# Side-chain swaps in an antibody Fv against an Acinetobacter DUF4325 protein

The target is a DUF4325 domain-containing protein from Acinetobacter.

Target sequence: MMEDYMLIDVAENFSDSPSGRYSSDGKYSGENFLNLWLLPNISKYKKIILDFSGVLGYGSSFLEEAFGGLVRKTNMSKDEFTSKIEIRSSNDPFLISEINQYVDEELKRNKC

Starting Fv, with heavy (HC) and light (LC) chains each numbered sequentially: VH: EVTLKESGPALVKPTQTLTLTCTFSGFSLSSTEFILGWIRQPPGKALEWLANIGVLDNKHYNPSLKNRLTISKDTSKNQVVLTMTNMDPVDTATYYCARGYYRAFDVWGQGTMVTVSS VL: DIQMTQSPSSLSASVGDRVTITCLASEDINKYLAWYQQKPGKAPKLLIYAADKLQSGVPSRFSGSGSGTDYTLTISSLQPEDFATYYCQQKKGKSATFGGGTKVEIK

Backbone model:
Amino acid sequence: MMEDYMLIDVAENFSDSPSGRYSSDGKYSGENFLNLWLLPNISKYKKIILDFSGVLGYGSSFLEEAFGGLVRKTNMSKDEFTSKIEIRSSNDPFLISEINQYVDEELKRNKC
Amino acid sequence: EVTLKESGPALVKPTQTLTLTCTFSGFSLSSTEFILGWIRQPPGKALEWLANIGVLDNKHYNPSLKNRLTISKDTSKNQVVLTMTNMDPVDTATYYCARGYYRAFDVWGQGTMVTVSS
Amino acid sequence: DIQMTQSPSSLSASVGDRVTITCLASEDINKYLAWYQQKPGKAPKLLIYAADKLQSGVPSRFSGSGSGTDYTLTISSLQPEDFATYYCQQKKGKSATFGGGTKVEIK
Repeated sequence: MMEDYMLIDVAENFSDSPSGRYSSDGKYSGENFLNLWLLPNISKYKKIILDFSGVLGYGSSFLEEAFGGLVRKTNMSKDEFTSKIEIRSSNDPFLISEINQYVDEELKRNKC
Repeated sequence: EVTLKESGPALVKPTQTLTLTCTFSGFSLSSTEFILGWIRQPPGKALEWLANIGVLDNKHYNPSLKNRLTISKDTSKNQVVLTMTNMDPVDTATYYCARGYYRAFDVWGQGTMVTVSS
Repeated sequence: DIQMTQSPSSLSASVGDRVTITCLASEDINKYLAWYQQKPGKAPKLLIYAADKLQSGVPSRFSGSGSGTDYTLTISSLQPEDFATYYCQQKKGKSATFGGGTKVEIK
């Protein structure tokens, strides 16, 4: 049975400085986050709460591969993304809008 | 159910290296939630954090002890190992391993008492 | 290096009392604060994490509050099983530190 939610402390469990796009760029890359943190848990839980508080910096390619990549690999709708993914950040009010931008851009590509 | 158990020598002589092993069940070394820490407590004194290790082999050490500590994991045995060099009588303490959860420690082993004396 | 000043170091209370224990951090720790209970000869038990979140299986008479540098553990109605030593612990960054402890004794 699917549990209600999972909380992921990005700085503690993954990296306080996630960067890079592909696994070949390093272990703190967007592709590694997608394949090891997001995809395995999206099917187990009704919601994934991602706490970015404590992250000191991140690359735009990390965010695009993790979150644009999620939409790319699952073909989920915006409503499904919003219901499944909650982003928390106490120190970066623009993080959520940047993530949504990459998701929205990927959704536009799915409309041929 | 998550369980943890510390093992190692009860008695160590000054200058020797202490090696402690944490054996655990109920969660995986390859889990994205995997964090394991070591904490010690001298008799009658406060808790002191020593080291953490996460799934990506990301390691953090108590800065005052950093030169004496090494933490590692053995994925084939579901074990985490702490090594502490140059033991001294002031290092006499109960040593605990504990699972990390959201920057706290939610499951603890029962602890193992280590005495450092001649 | 973040120091945790816990007060009081000990207190005496009766069953049914409201008990308050305070931790002061040397800098803002952004609610990365935990509270533990420890009885003699036993490992610590997590009560509160993230300053105010109750650990599963912990009685609701325990609560945490605070932000920034000032944090409080409250026991709303002390029970016989609550006589123990309590520790706070921060982990804002890569290092964790514990407070000195508060021993709660029966009056």

All structures and binding outcomes here are predicted by computation; none is measured.

## 1. HC R103Y

In the starting design, the first parent, HC R103 of CDR-H3 forms a salt bridge with target D9. Set against this parent, the R103Y candidate shows far inferior predicted binding and is dropped. The model cannot place it reliably, but a bulky, neutral tyrosine is plausibly a poor partner for the aspartate.

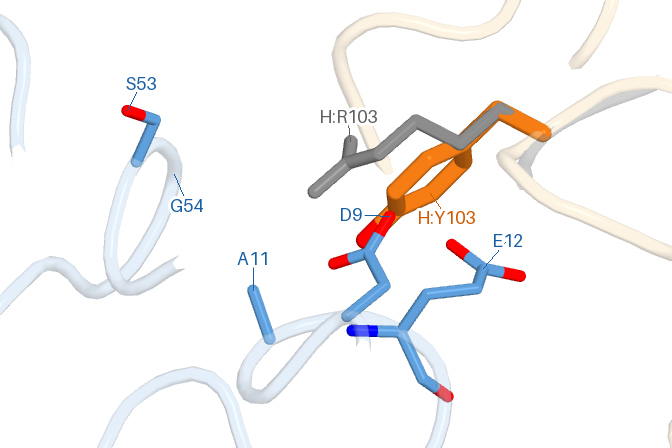
HC R103Y near target D9 and E12, with the old side chain gray, the new one orange and target residues blue. Each close-up shows one of several predicted models, with close polar atoms joined by dashes; a bond that most other predictions lack is treated as absent in the text.

## 2. HC T32D

HC T32, in CDR-H1, makes a backbone hydrogen bond to target N13 and rests against target W37. The T32D candidate is predicted to bind less strongly, so threonine stays. No dependable structure emerges; the cost may lie in stripping water from a carboxylate beside the largely nonpolar indole.

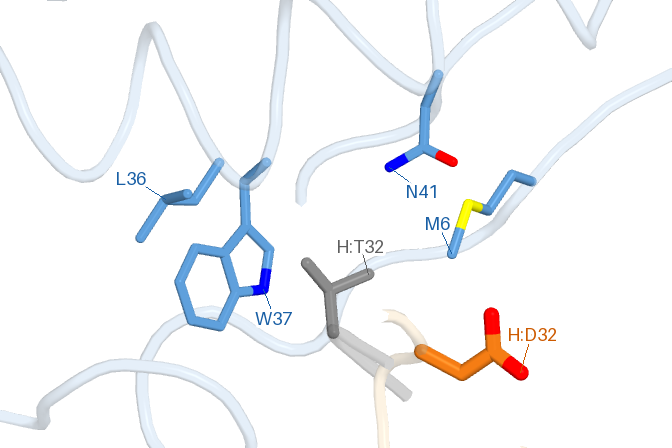
HC T32D beside target M6, L36, W37 and N41.

## 3. LC N30S

LC N30, in CDR-L1, hydrogen-bonds to target S90. Judged against the parent, N30S confers essentially no change in predicted binding and is not adopted. Serine only grazes target S90, and LC Y32 loses its hydrogen bond to the target S53 backbone, suggesting that neither bond contributes much.

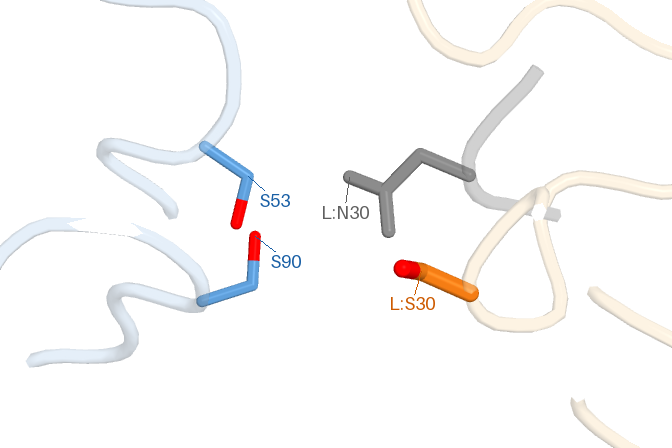
LC N30S with target S53 and S90.

## 4. HC R103H

This swap puts histidine in place of the arginine paired with target D9. When candidate and parent are compared, their computed binding is indistinguishable, and arginine is retained.

Histidine lies against target D9 and hydrogen-bonds to it and to target E12. HC N58 and HC Y101 gain bonds to the target backbone at E12 and L7 respectively, HC Y101 meets target M6, and LC Y32 loses its backbone bond. Polar contacts to these acids, perhaps helped by the other gains, can apparently replace the salt bridge.

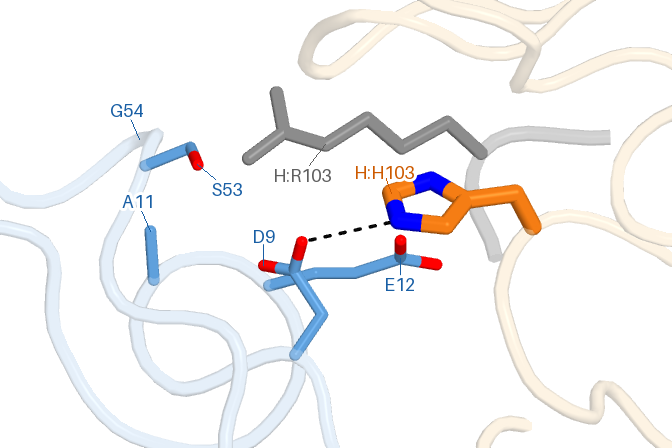
HC R103H among target D9, A11 and E12.

## 5. HC T32F + HC I35P

HC T32 touches target N13 and W37, while HC I35 leans on target E12. The T32F + I35P candidate is expected to bind less strongly and is set aside. Its placement is uncertain. Phenylalanine could crowd the tryptophan, or proline could distort the binder's backbone; the effects cannot be separated.

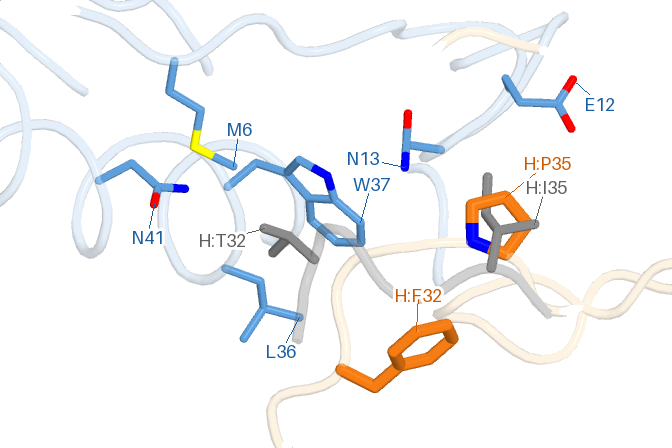
HC T32F + HC I35P near target E12, N13 and W37.

## 6. HC T32Y + HC Y102N

These swaps replace the threonine beside target W37 and the CDR-H3 tyrosine lying against target L7. Relative to the parent, the pair confers greatly diminished predicted binding and is discarded. With no trustworthy structure, either added bulk at HC 32 or lost aromatic surface at HC 102 could be responsible.

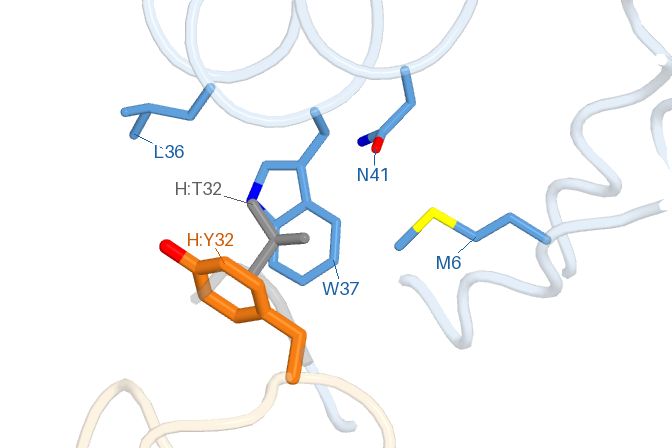
HC T32Y with target M6, L36, W37 and N41.

## 7. HC N58H + LC K91R

HC N58, in CDR-H2, brushes target E12, N13, F14 and Y28; LC K91, in CDR-L3, lies along target E12 in a salt bridge. Set against the parent, N58H + K91R shows inferior modelled binding and is not kept. Its contacts are unresolved. Arginine preserves the charge, so its different shape or the new histidine ring may be at fault.

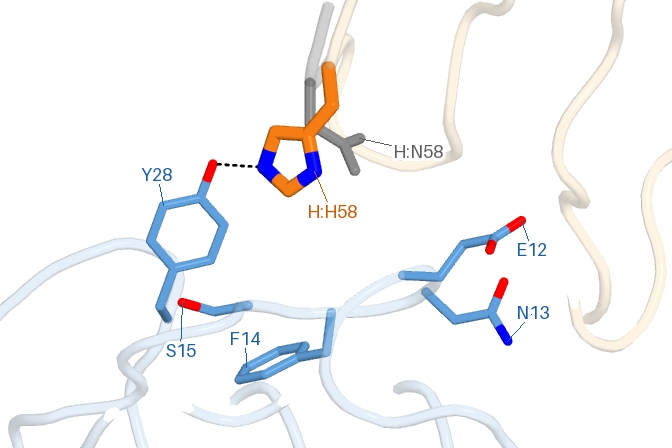
HC N58H beside target E12, N13, F14 and Y28.

## 8. HC T32N + LC K94S

HC T32 contacts target N13 and W37, whereas LC K94, in CDR-L3, only skims target D16. The T32N + K94S candidate is predicted to bind much less strongly, and the parent stands. No reliable complex is obtained. Asparagine removes a methyl group near the tryptophan and serine removes a positive charge near the aspartate; either might matter.

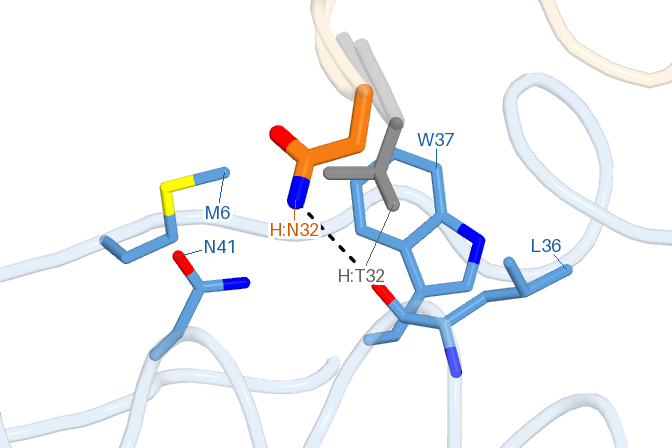
HC T32N near target M6, L36, W37 and N41.

## 9. HC L56S + LC K91H

HC L56, in CDR-H2, nestles among target F14, Y28 and W37, with a backbone hydrogen bond to target K27; LC K91 pairs with target E12. Judged against the parent, L56S + K91H confers sharply reduced predicted binding and is rejected. The geometry is uncertain, but serine would likely leave the aromatic cluster unfilled, and a mostly neutral histidine would weaken the ion pair.

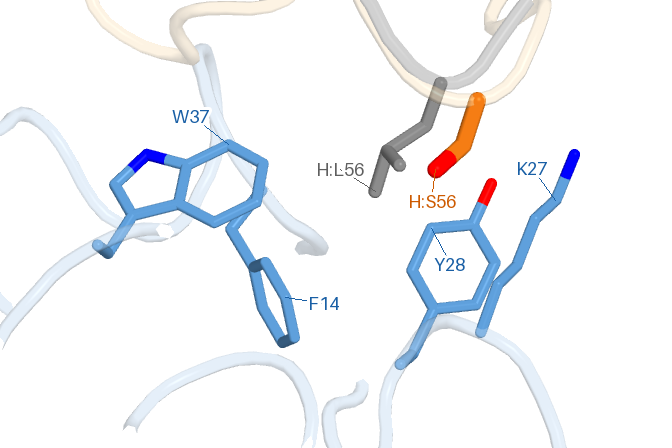
HC L56S among target F14, K27, Y28 and W37.

## 10. HC E33W

HC E33, in CDR-H1, sits against target M6. Compared with the parent, the E33W candidate is about equal in computed binding and is not carried forward. Tryptophan reaches both target M6 and W37, but HC L56 loses touch with that same W37, and LC Y32 loses its backbone bond. The gain and losses may cancel.

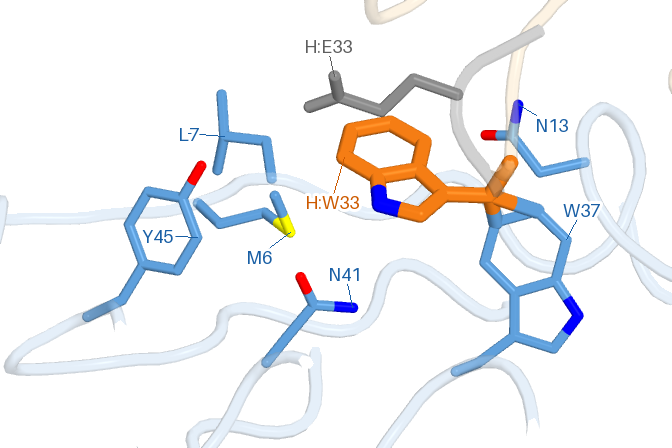
HC E33W with target M6, L7 and W37.

## 11. LC N30T

Threonine here replaces the asparagine that hydrogen-bonds to target S90. The candidate is expected to bind about as strongly as the parent, which remains in place. Threonine makes no lasting contact with the target, reinforcing the inference from LC N30S that this bond is dispensable.

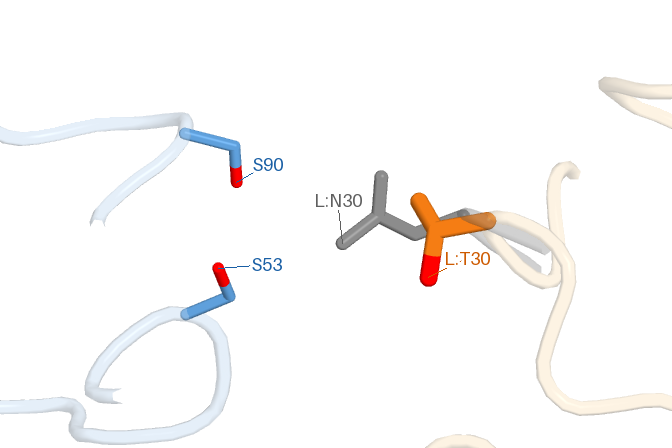
LC N30T beside target S53 and S90.

## 12. HC Y102N

The tyrosine resting on target L7 is now swapped alone. Relative to the parent, Y102N confers greatly diminished modelled binding, so tyrosine stays. No settled arrangement is found, but a short amide presumably cannot cover the leucine as the ring does. This swap could by itself explain candidate 6, leaving the effect of HC T32Y unknown.

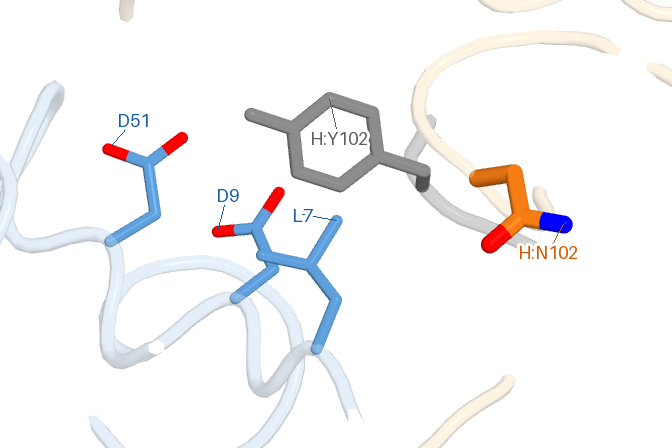
HC Y102N near target L7, D9 and D51.

## 13. LC G93S + LC K94S

In CDR-L3, LC G93 and LC K94 make only glancing contact with target E12 and D16 respectively. Set against the parent, the double-serine candidate shows inferior predicted binding and is dropped. It cannot be positioned with confidence, and such faint contacts do not explain the loss. Glycine's flexibility or lysine's charge, also removed in candidate 8, may contribute.

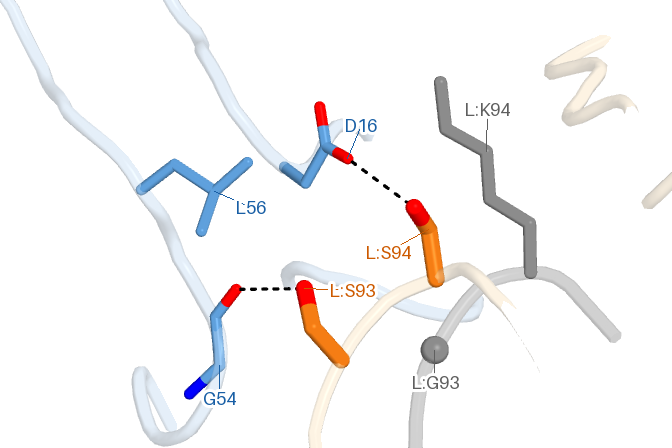
LC G93S + LC K94S with target D16, G54 and L56.

## 14. HC G54N

HC G54, in CDR-H2, has no side chain and no consistent contact with the target. The G54N candidate is predicted to bind far more strongly and becomes the parent.

Asparagine hydrogen-bonds to the target backbone at E12, N13 and F14. HC R103 gains a bond to the target S53 backbone, while LC Y32 trades its bond there for one to target D51. An amide both donates and accepts hydrogen bonds, so it likely anchors the loop to peptide groups that glycine cannot reach.

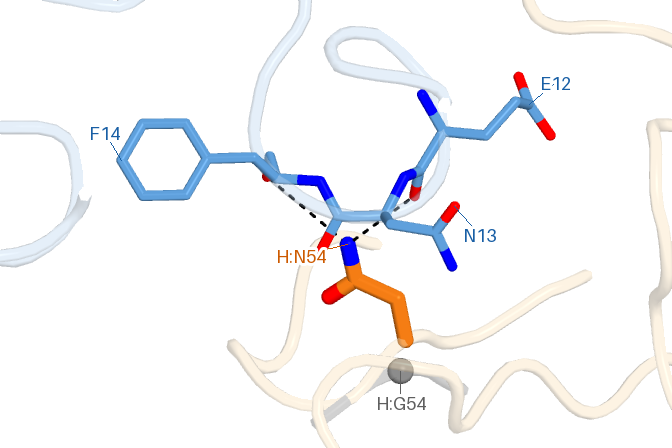
HC G54N beside target E12, N13 and F14.

## 15. HC T32V + HC E33L

In the new parent, HC T32 rests on target W37 and HC E33 on target M6. Judged against it, T32V + E33L confers improved predicted binding, and both swaps are carried forward.

Valine keeps the tryptophan contact, and leucine spans target M6 and I8. HC Y102 now meets target D9 and hydrogen-bonds to target D51, while HC R103 adds a salt bridge with target E12. HC N54 loses its bond to target F14, and LC Y32 releases target D51 and S53. Compact aliphatic side chains seem to suit this nonpolar patch, although neither swap can be credited alone.

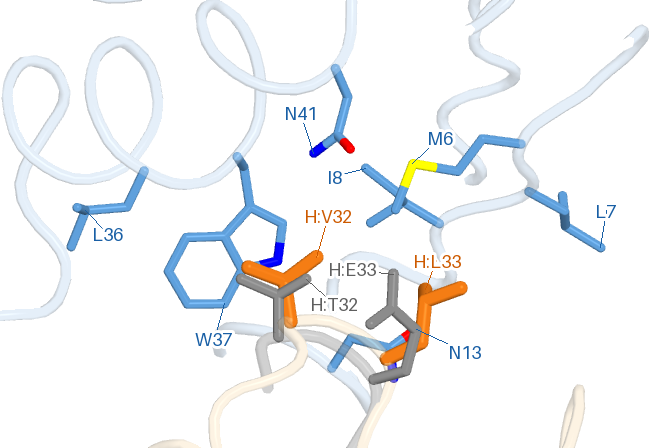
HC T32V + HC E33L near target M6, I8 and W37.

## 16. HC L56Y

Tyrosine replaces the leucine seated among target F14, Y28 and W37. Compared with the parent, this candidate is far inferior in computed binding, and leucine is retained.

Tyrosine touches target F14, K27 and Y28, keeps the backbone bond to K27, and hydrogen-bonds to target W37. However, HC V55 loses its contact with that tryptophan, and HC N54 its bond to target N13. The larger ring probably unsettles its neighbours, exchanging close nonpolar contact for a less useful polar one.

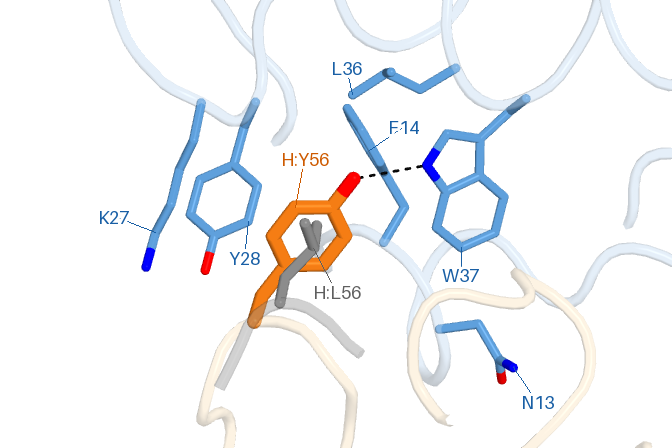
HC L56Y among target F14, K27, Y28 and W37.

## 17. HC N58D

In the current parent, HC N58 lies against target Y28 and hydrogen-bonds to it and to the target F14 backbone. The N58D candidate is expected to bind more strongly and is adopted.

Aspartate keeps both interactions with target Y28 and forms a salt bridge with target K27. The bond to target F14 disappears, as does that between HC N54 and target N13. Adding a complementary charge with almost no change in shape apparently outweighs these losses.

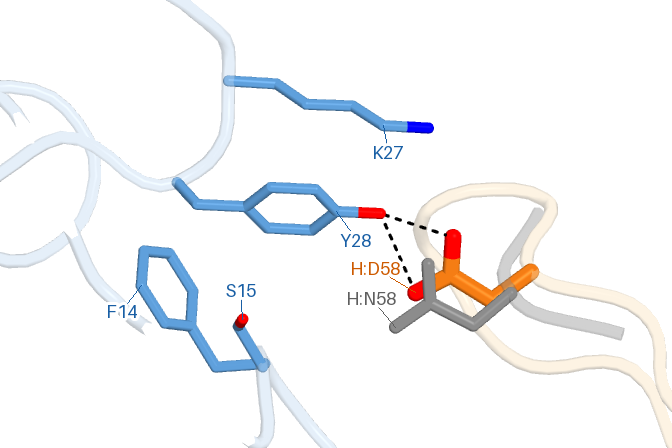
HC N58D with target F14, S15, K27 and Y28.

## What the target asks of a binder

The best design is candidate 17, carrying HC T32V + HC E33L + HC G54N + HC N58D. Its interface is modelled with confidence, and its predicted binding is far better than that of the starting Fv.

Final sequence: VH: EVTLKESGPALVKPTQTLTLTCTFSGFSLSSVLFILGWIRQPPGKALEWLANINVLDDKHYNPSLKNRLTISKDTSKNQVVLTMTNMDPVDTATYYCARGYYRAFDVWGQGTMVTVSS VL: DIQMTQSPSSLSASVGDRVTITCLASEDINKYLAWYQQKPGKAPKLLIYAADKLQSGVPSRFSGSGSGTDYTLTISSLQPEDFATYYCQQKKGKSATFGGGTKVEIK

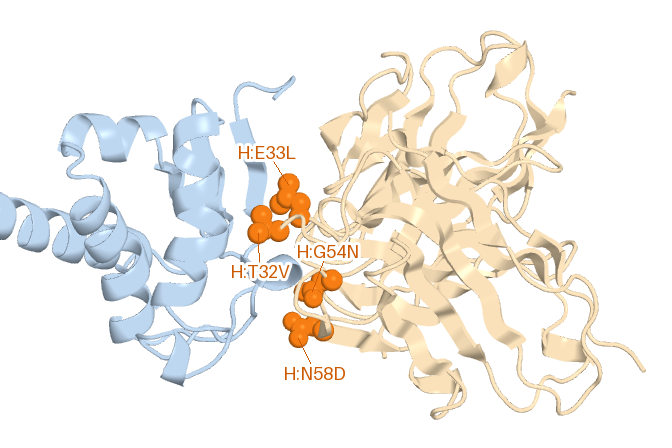
The whole final complex, with the target pale blue, the binder pale orange and side chains that differ from the start as orange spheres.

The predictions favor an interface carried mainly by the heavy chain, with aliphatic residues on the target's nonpolar surface. HC V32 and HC V55 meet target W37, HC L33 covers target M6 and I8, and HC L56 fits among target F14, Y28 and W37. Over target L7, they favor keeping the aromatic ring of HC Y102.

The polar surface calls for matched partners. Asparagine at HC 54 brings the largest predicted gain and retains its bond to the target E12 backbone, while aspartate at HC 58 complements target K27. Target D9 and E12 favor a cationic or hydrogen-bonding residue at HC 103, where arginine and histidine fare alike. Target E12 also pairs with LC K91 and rests against HC I35.

The predictions disfavor tyrosine at HC 56 or HC 103, aspartate at HC 32 and asparagine at HC 102. Swaps at HC 35 and LC 91, 93 and 94 appear only in losing pairs, so they warrant caution without individual blame. Little is predicted to come from tryptophan at HC 33 or from exchanging small polar residues at LC 30.